The target was the phage replisome organizer N-terminal domain-containing protein from Lactococcus.

Target sequence: MVEISWIKLSVNIFDDEKMKLIDEMPENDAIFRIWVYLLSLAGKTNDSGLVYLSNHIPYTDEMISALCNRPVSTVRLALKTFRDFGLIEIYDNNMIGISNWEKHQNIDGMV

Starting nanobody, numbered sequentially along the chain: EVQLVESGGGVVQPGGSLRLSCVASRITVSSHLMAWYRQTPGNQRDWLATIGTSGLTLYADSVKGRFTVSRDNAKNTVYLQMNSLRPEDTALYYCRDWNYDYWGQGTLVTVSS

Folding the sequences together gives this model.
């Protein structure tokens, strides 16, 4: 699989209703930072928006907490928010996937 | 401490309407993100709608166009107006303070033909 070094980010990201609601949350800056971190991981994995370690090992909330240097409670809030808003899927095996990844990277950018 | 009390649930026919209320204490609803969820037995709670501090609203696809979230700041109350109800809307409905992860006890909505 070809590695990519860049991901698209829509210039309208801060006009999106989901992002506007996130901006109203406590810890909104940490939540947004975690969002960007997940996008970067999905880009490095380069597998249709999936976010995993080698051998398809899913990230845990504790792993993301350590990688982002944010409390696990903040990561759990972020992941729940992203799932509720349809920004990510969390599968039965705890694999995280960025919703509509192919559309966002090929046409509209991430939002 | 913080209490959220839902009311307005009941039994309605398909196609009917209900308005749910969530009265809050010890928080100001206009300063928090407030949300509605529902739960059927054996399933996790499903997010339905959120109203932000600015009044911005967001809806799950399953209820968009049929449900409306609103609030009355003078009464410190959040509402869920549910129209065109269907049997699959039968559930226990919860109000949630998104900022601090507080939940109400729920109000039961039954839609039966």
């Amino acid at each position: 699989m070809v590695e990519i070094s860049w991901i698209k980010l829509s210039v309208n990201i801060f006009d999106d209703e989901k992002m506007k609601l996130i901006d109203e949350m406590p810890e909104n800056d940490a939540i947004f930072r975690i969002w960007v971190y997940l996008l970067s991981l999905a880009g490095k994995t380069n597998d249709s928006g999936l976010v995993y370690l080698s051998n398809h090992i899913p990230y845990t909330d504790e792993m993301i907490s350590a990688l982002c240097n944010r409390p696990v409670s903040t990561v759990r809030l972020a992941l729940k928010t992203f799932r509720d808003f349809g920004l990510i899927e969390i599968y039965d095996n705890n694999m995280i996937g960025i919703s509509n990844w192919e559309k966002h990277q090929n046409i509209d950018g991430m939002v | 401490e913080v209490q959220l009390v839902e009311s307005g649930g009941g039994v309605v026919q398909p196609g009917g309407s209900l308005r749910l209320s969530c009265v809050a204490s010890r928080i100001t609803v206009s300063s928090h993100l407030m949300a509605w969820y529902r739960q059927t037995p054996g399933n996790q709670r499903d997010w339905l709608a959120t109203i932000g501090t600015s009044g911005l609203t967001l809806y799950a696809d399953s209820v968009k166009g049929r449900f409306t979230v609103s609030r009355d700041n003078a009464k410190n109350t959040v509402y869920l107006q549910m129209n065109s109800l269907r049997p699959e809307d039968t559930a226990l409905y919860y109000c949630r303070d998104w900022n601090y992860d507080y939940w109400g006890q729920g109000t039961l909505v039954t839609v039966s033909s």

All structures and binding effects here were computed, and none were measured.

Trial 1 set Gly52 to His against the starting design, with a large predicted advantage to the starting design. This CDR2 glycine only grazed the target's Leu21 and Glu24, and the histidine variant could not be placed on the target with confidence. Glycine has no side chain, so an imidazole ring may have crowded a spot where the loop ran close to the target helix.

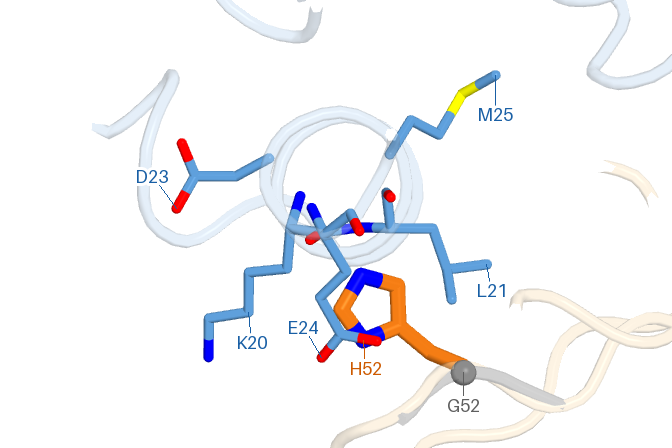
Gly52 to His, overlaid on the earlier pose near target Lys20, Leu21, Glu24 and Met25, with the old residue gray, the new one orange and the target's residues blue. Here and below, any dashes link polar atoms that lie close in one sampled model; the text follows the consensus of the predictions, so the two can differ.

Trial 2, Thr53 to Ile with Asn99 to Gln, gave a better predicted binder. In CDR2, Thr53 had made both backbone and side-chain hydrogen bonds to the target's Glu24, and isoleucine kept only the backbone one. In CDR3, Gln99 rested against the target's Pro26 just as Asn99 had. The threonine hydroxyl therefore seemed dispensable, but these contacts did not explain the gain, and neither mutation could be credited alone. Both were carried forward in what became the current lead.

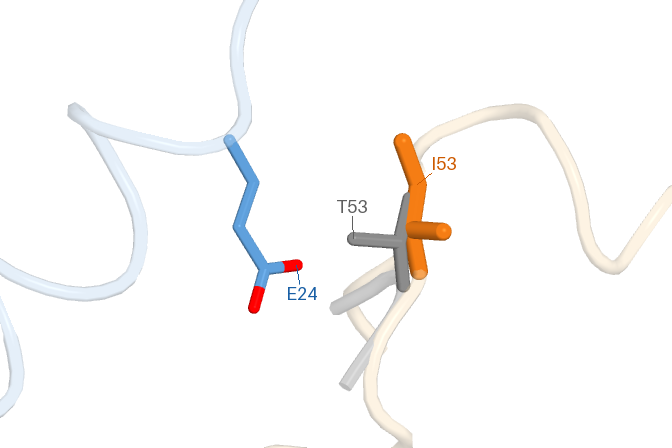
Thr53 to Ile beside the target's Glu24.

In trial 3, Leu33 to Tyr with Ile53 to Asn appeared to impair predicted binding severely. Leu33, in CDR1, had nestled against the target's Leu21, Glu24 and Met25, while Ile53 bonded to Glu24 through its backbone. The variant had no reliable pose. Tyrosine may have been too large for that mostly nonpolar patch, though asparagine could also have altered the shape of CDR2.

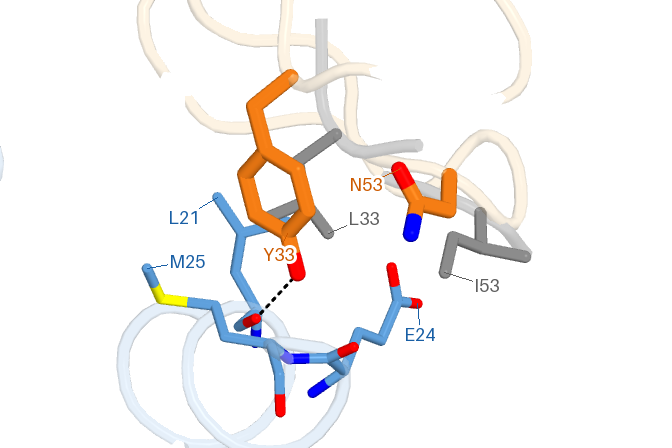
Leu33 to Tyr and Ile53 to Asn, with target Leu21, Glu24 and Met25.

Trial 4 compared Gly52 to Ser plus Trp98 to Arg with the current lead, and the prediction strongly favored the lead. Trp98, in CDR3, had covered the target's Met25, Thr81 and Asp84 and hydrogen bonded to Thr81. No dependable binding mode emerged after the swap. Arginine might in principle pair with Asp84, but it lacks a broad aromatic face and brings positive charge toward the target's Lys80. Serine also added a side chain at the apparently tight position 52, so either mutation could have been responsible.

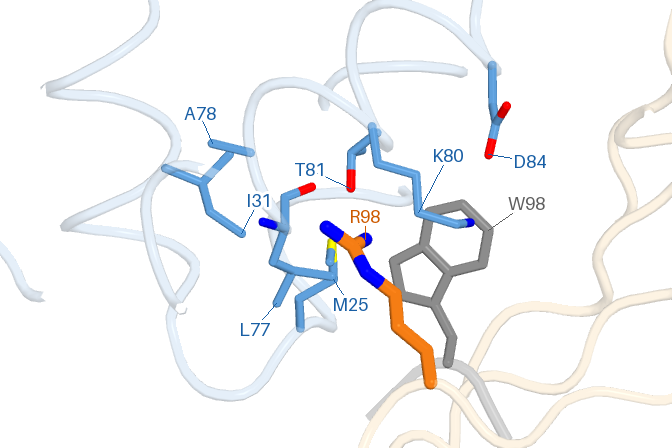
Trp98 to Arg, overlaid on the earlier pose among target Met25, Leu77, Lys80, Thr81 and Asp84.

Trial 5, Gly52 to Pro, made a much worse predicted binder. The glycine's light contact with the target's Leu21 and Glu24 gave way to an uncertain placement of the whole nanobody. Proline adds bulk and restricts the backbone, just ahead of the two residues that hydrogen bonded to Glu24. Together with the histidine result, this suggested that the loop needed glycine's small size or its conformational freedom.

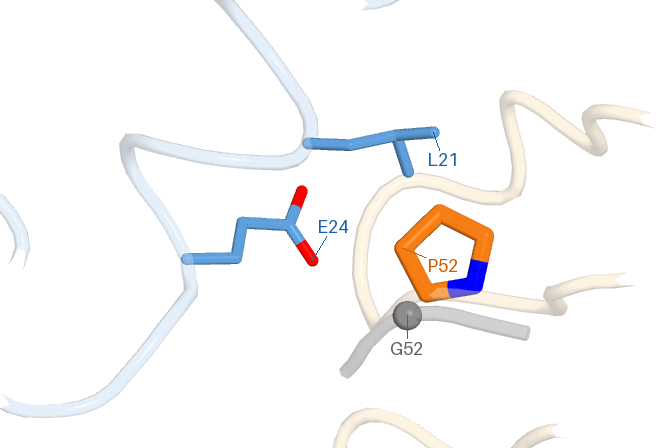
Gly52 to Pro next to target Leu21 and Glu24.

In trial 6, Leu33 to Phe with Thr50 to Asp appeared to weaken modelled binding greatly. Both original residues had leaned on the target's Leu21, with Leu33 also reaching Glu24 and Met25, and the variant did not settle into a convincing pose. Phenylalanine preserved the hydrophobic character but is wider and more rigid than leucine. Aspartate, in CDR2, put a charge where it would probably have been costly to bury. The trial could not separate these explanations.

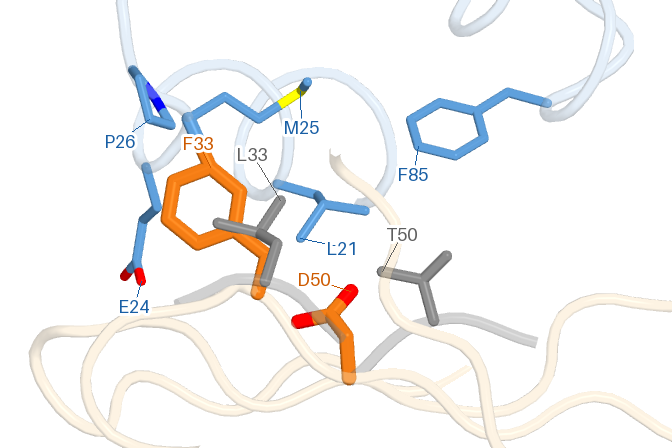
Leu33 to Phe and Thr50 to Asp, with target Leu21, Glu24, Met25 and Phe85.

Trial 7 matched Ser54 to Asp plus Leu56 to Met against the current lead, and the lead had a wide predicted advantage. Within CDR2, Ser54 had hydrogen bonded to the target's Glu24 through both backbone and side chain, and Leu56 had lain against Lys20 and Leu21. The new pose was too uncertain to read. Replacing a hydroxyl donor with a carboxylate beside a glutamate would be expected to turn attraction into repulsion, although the more flexible methionine could have contributed too.

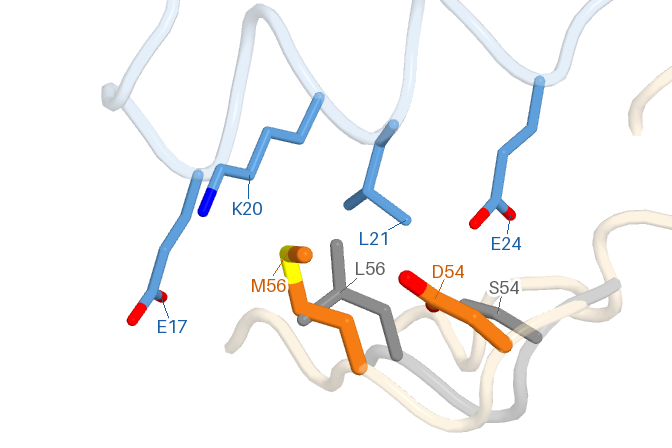
Ser54 to Asp and Leu56 to Met near target Glu17, Lys20, Leu21 and Glu24.

Trial 8, Leu58 to Tyr with Arg96 to Lys, produced a far worse binder by prediction. Leu58, in CDR2, had fitted against the target's Lys18, Leu21 and Phe85. Arg96, in CDR3, had touched the target's Lys80 despite their like charges. No trustworthy pose was found for the variant. Lysine would have left that charge conflict in place, while tyrosine may have overfilled the space occupied by leucine.

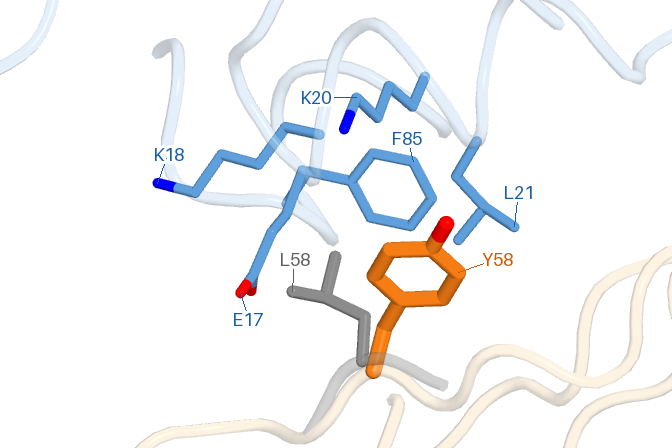
Leu58 to Tyr, overlaid on the earlier pose beside target Glu17, Lys18, Leu21 and Phe85.

In trial 9, Ser54 to Gln with Leu58 to Phe appeared to cut predicted binding sharply, and again the complex could not be modelled confidently. Glutamine can donate hydrogen bonds, but its longer reach may have missed the geometry that serine had with the target's Glu24. Phenylalanine put another ring where leucine had met Lys18, Leu21 and Phe85. Aromatics at position 58 had now fared badly twice, though each time alongside a second mutation.

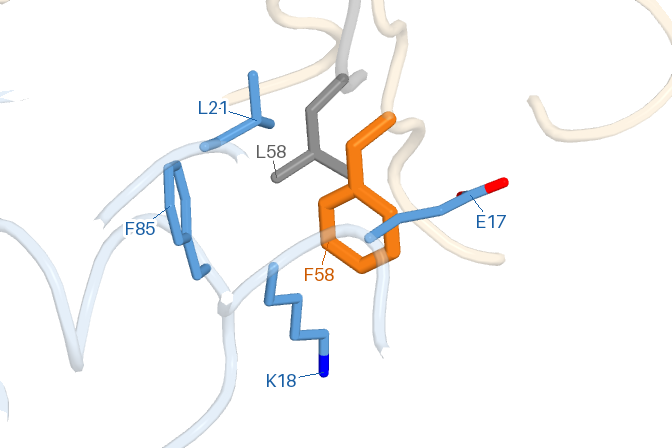
Leu58 to Phe with target Glu17, Lys18, Leu21 and Phe85.

Trial 10, Ser30 to Gly versus the current lead, was roughly a tie in predicted binding. Neither residue made lasting contact with the target from this CDR1 position, so removing the side chain cost no obvious interaction. The lead stayed as it was, with Ser30.

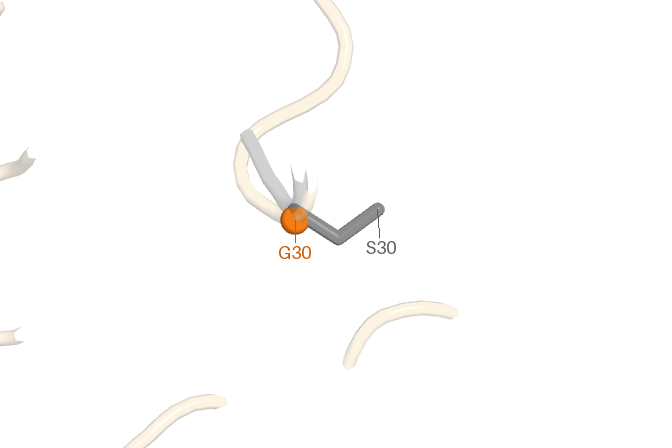
Ser30 to Gly, with no target residue close enough to draw.

Trial 11, Leu56 to Trp, yielded a much worse predicted binder. Leucine had sat against the target's Lys20 and Leu21, whereas the tryptophan variant had no well-defined placement. As a single mutation, it showed that a larger hydrophobic side chain was not automatically an improvement here. The site probably suited the compact, branched shape of leucine.

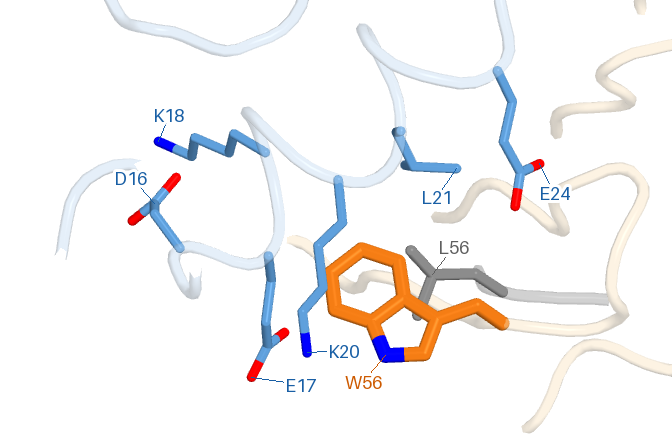
Leu56 to Trp near target Glu17, Lys18, Lys20, Leu21 and Glu24.

In trial 12, Gly52 to Arg with Ser54 to Asn appeared to do heavy damage to predicted binding. Both positions had faced the target's Glu24, and although arginine could offer a salt bridge and asparagine a hydrogen bond, no credible pose resulted. Arginine probably met the same shortage of room or backbone freedom as the other replacements for Gly52. That left the effect of Asn54 unknown.

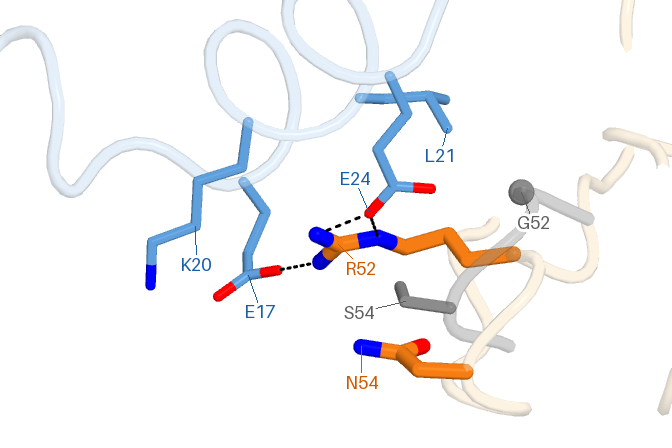
Gly52 to Arg and Ser54 to Asn, with target Glu17, Lys20, Leu21 and Glu24.

Trial 13 put Leu33 to Tyr plus Leu56 to Phe up against the current lead, which came out far ahead in predicted binding. Both leucines had touched the target's Leu21, with Leu33 extending to Glu24 and Met25 and Leu56 to Lys20. With rings at both positions, the pose became unreliable. This fitted the idea that the surface around Leu21 had little room for aromatics, without showing which ring mattered more.

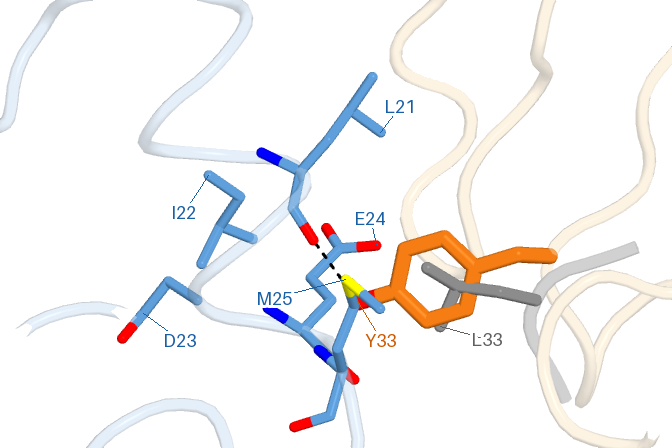
Leu33 to Tyr beside target Leu21, Glu24 and Met25.

Trial 14, Ser30 to Gly with Trp98 to Tyr, gave a better binder in the predictions. Tyr98 kept tryptophan's contacts with the target's Met25, Thr81 and Asp84, added Phe85, and hydrogen bonded to Asp84 instead of Thr81. Elsewhere, the binder's Thr50, Ile53 and Leu56 gained packing against Phe85, Glu24 and Glu17 respectively, while its Arg96 stopped pressing on Lys80.

Gly30 still made no steady contact and had been neutral alone, so tyrosine was the likely source of the gain. It plausibly combined an aromatic face for the nonpolar surface with a hydroxyl suited to the aspartate. Both mutations entered the current lead.

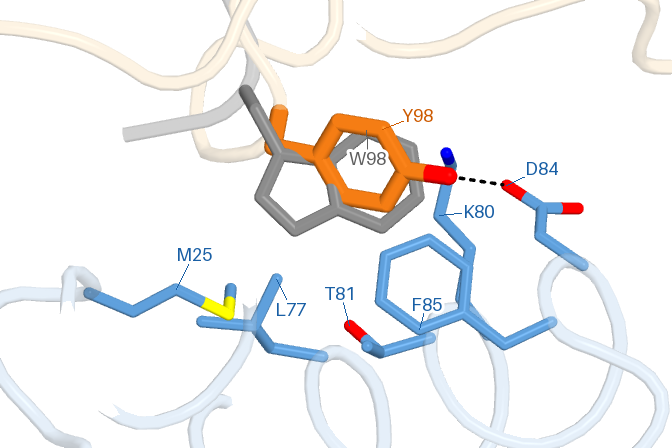
Trp98 to Tyr among target Met25, Lys80, Thr81, Asp84 and Phe85.

In trial 15, Thr50 to Ser with Leu58 to Arg appeared to impair computed binding drastically. In the lead, both residues had touched the target's Phe85, and Leu58 also met Lys18 and Leu21. The variant's position on the target was left unresolved. Serine removed a methyl group from this hydrophobic cluster, and arginine introduced positive charge near Lys18, so either could have loosened it.

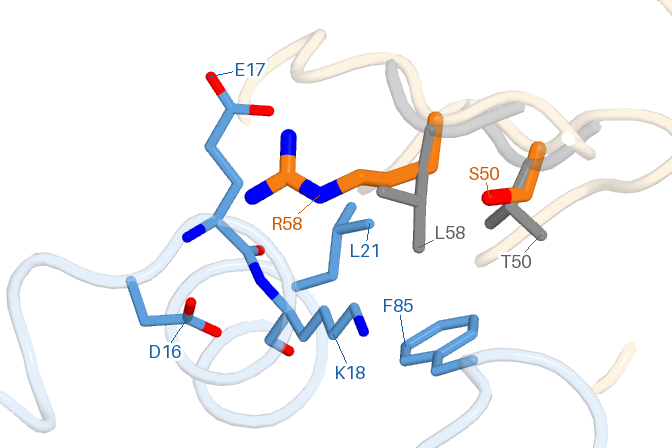
Thr50 to Ser and Leu58 to Arg, overlaid on the earlier pose near target Glu17, Lys18, Leu21 and Phe85.

Trial 16 weighed Tyr100 to Asp against the current lead, and the predicted advantage went to the variant. Neither side chain at this CDR3 position touched the target consistently. The neighboring Gln99 picked up the target's Met25, while the packing that Thr50, Ile53 and Leu56 had gained in trial 14 disappeared. A small shift of the loop was possible, but the contacts gave no clear reason for the improvement. Asp100 was kept.

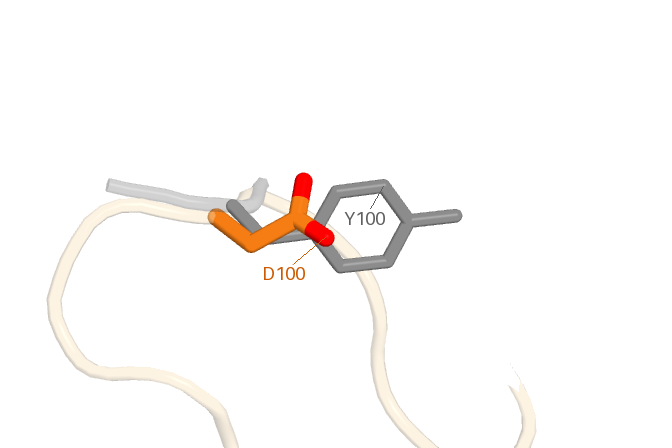
Tyr100 to Asp, with no target residue near enough to be shown.

The best design overall carried Ser30 to Gly, Thr53 to Ile, Trp98 to Tyr, Asn99 to Gln and Tyr100 to Asp. It had a confidently modelled interface and far better predicted binding than the starting nanobody.

Final sequence: EVQLVESGGGVVQPGGSLRLSCVASRITVGSHLMAWYRQTPGNQRDWLATIGISGLTLYADSVKGRFTVSRDNAKNTVYLQMNSLRPEDTALYYCRDYQDDYWGQGTLVTVSS

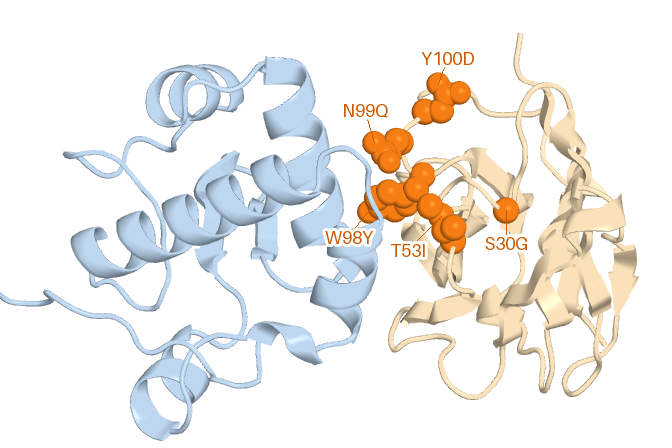
The whole final complex, with the target pale blue, the binder pale orange and the side chains that differ from the start as orange spheres.

For this target, the predictions favored compact, largely nonpolar side chains over its Leu21, Met25 and Phe85, supplied by the binder's Leu33, Thr50, Leu56 and Leu58. At the target's Glu24, they favored a CDR2 loop with glycine at 52, a backbone hydrogen bond from Ile53 and a small donor in Ser54.

Aromatics belonged around the target's Asp84. Tyr98 packed and hydrogen bonded there, supported by two framework residues that were never varied: Tyr37, bonding to Lys80 and Asp84, and Trp47, lying against Asp84 and Phe85. The binder's Gln99 covered the target's Met25, Pro26 and Leu77, and Asp100 was favored without direct contact.

The clearest things to avoid, by prediction, were replacing Gly52 and putting tryptophan at 56. Variants with rings at 33 or 58, acids at 50 or 54, or arginine at 58 or 98 also scored poorly, but those warnings were less certain because each came from paired mutations.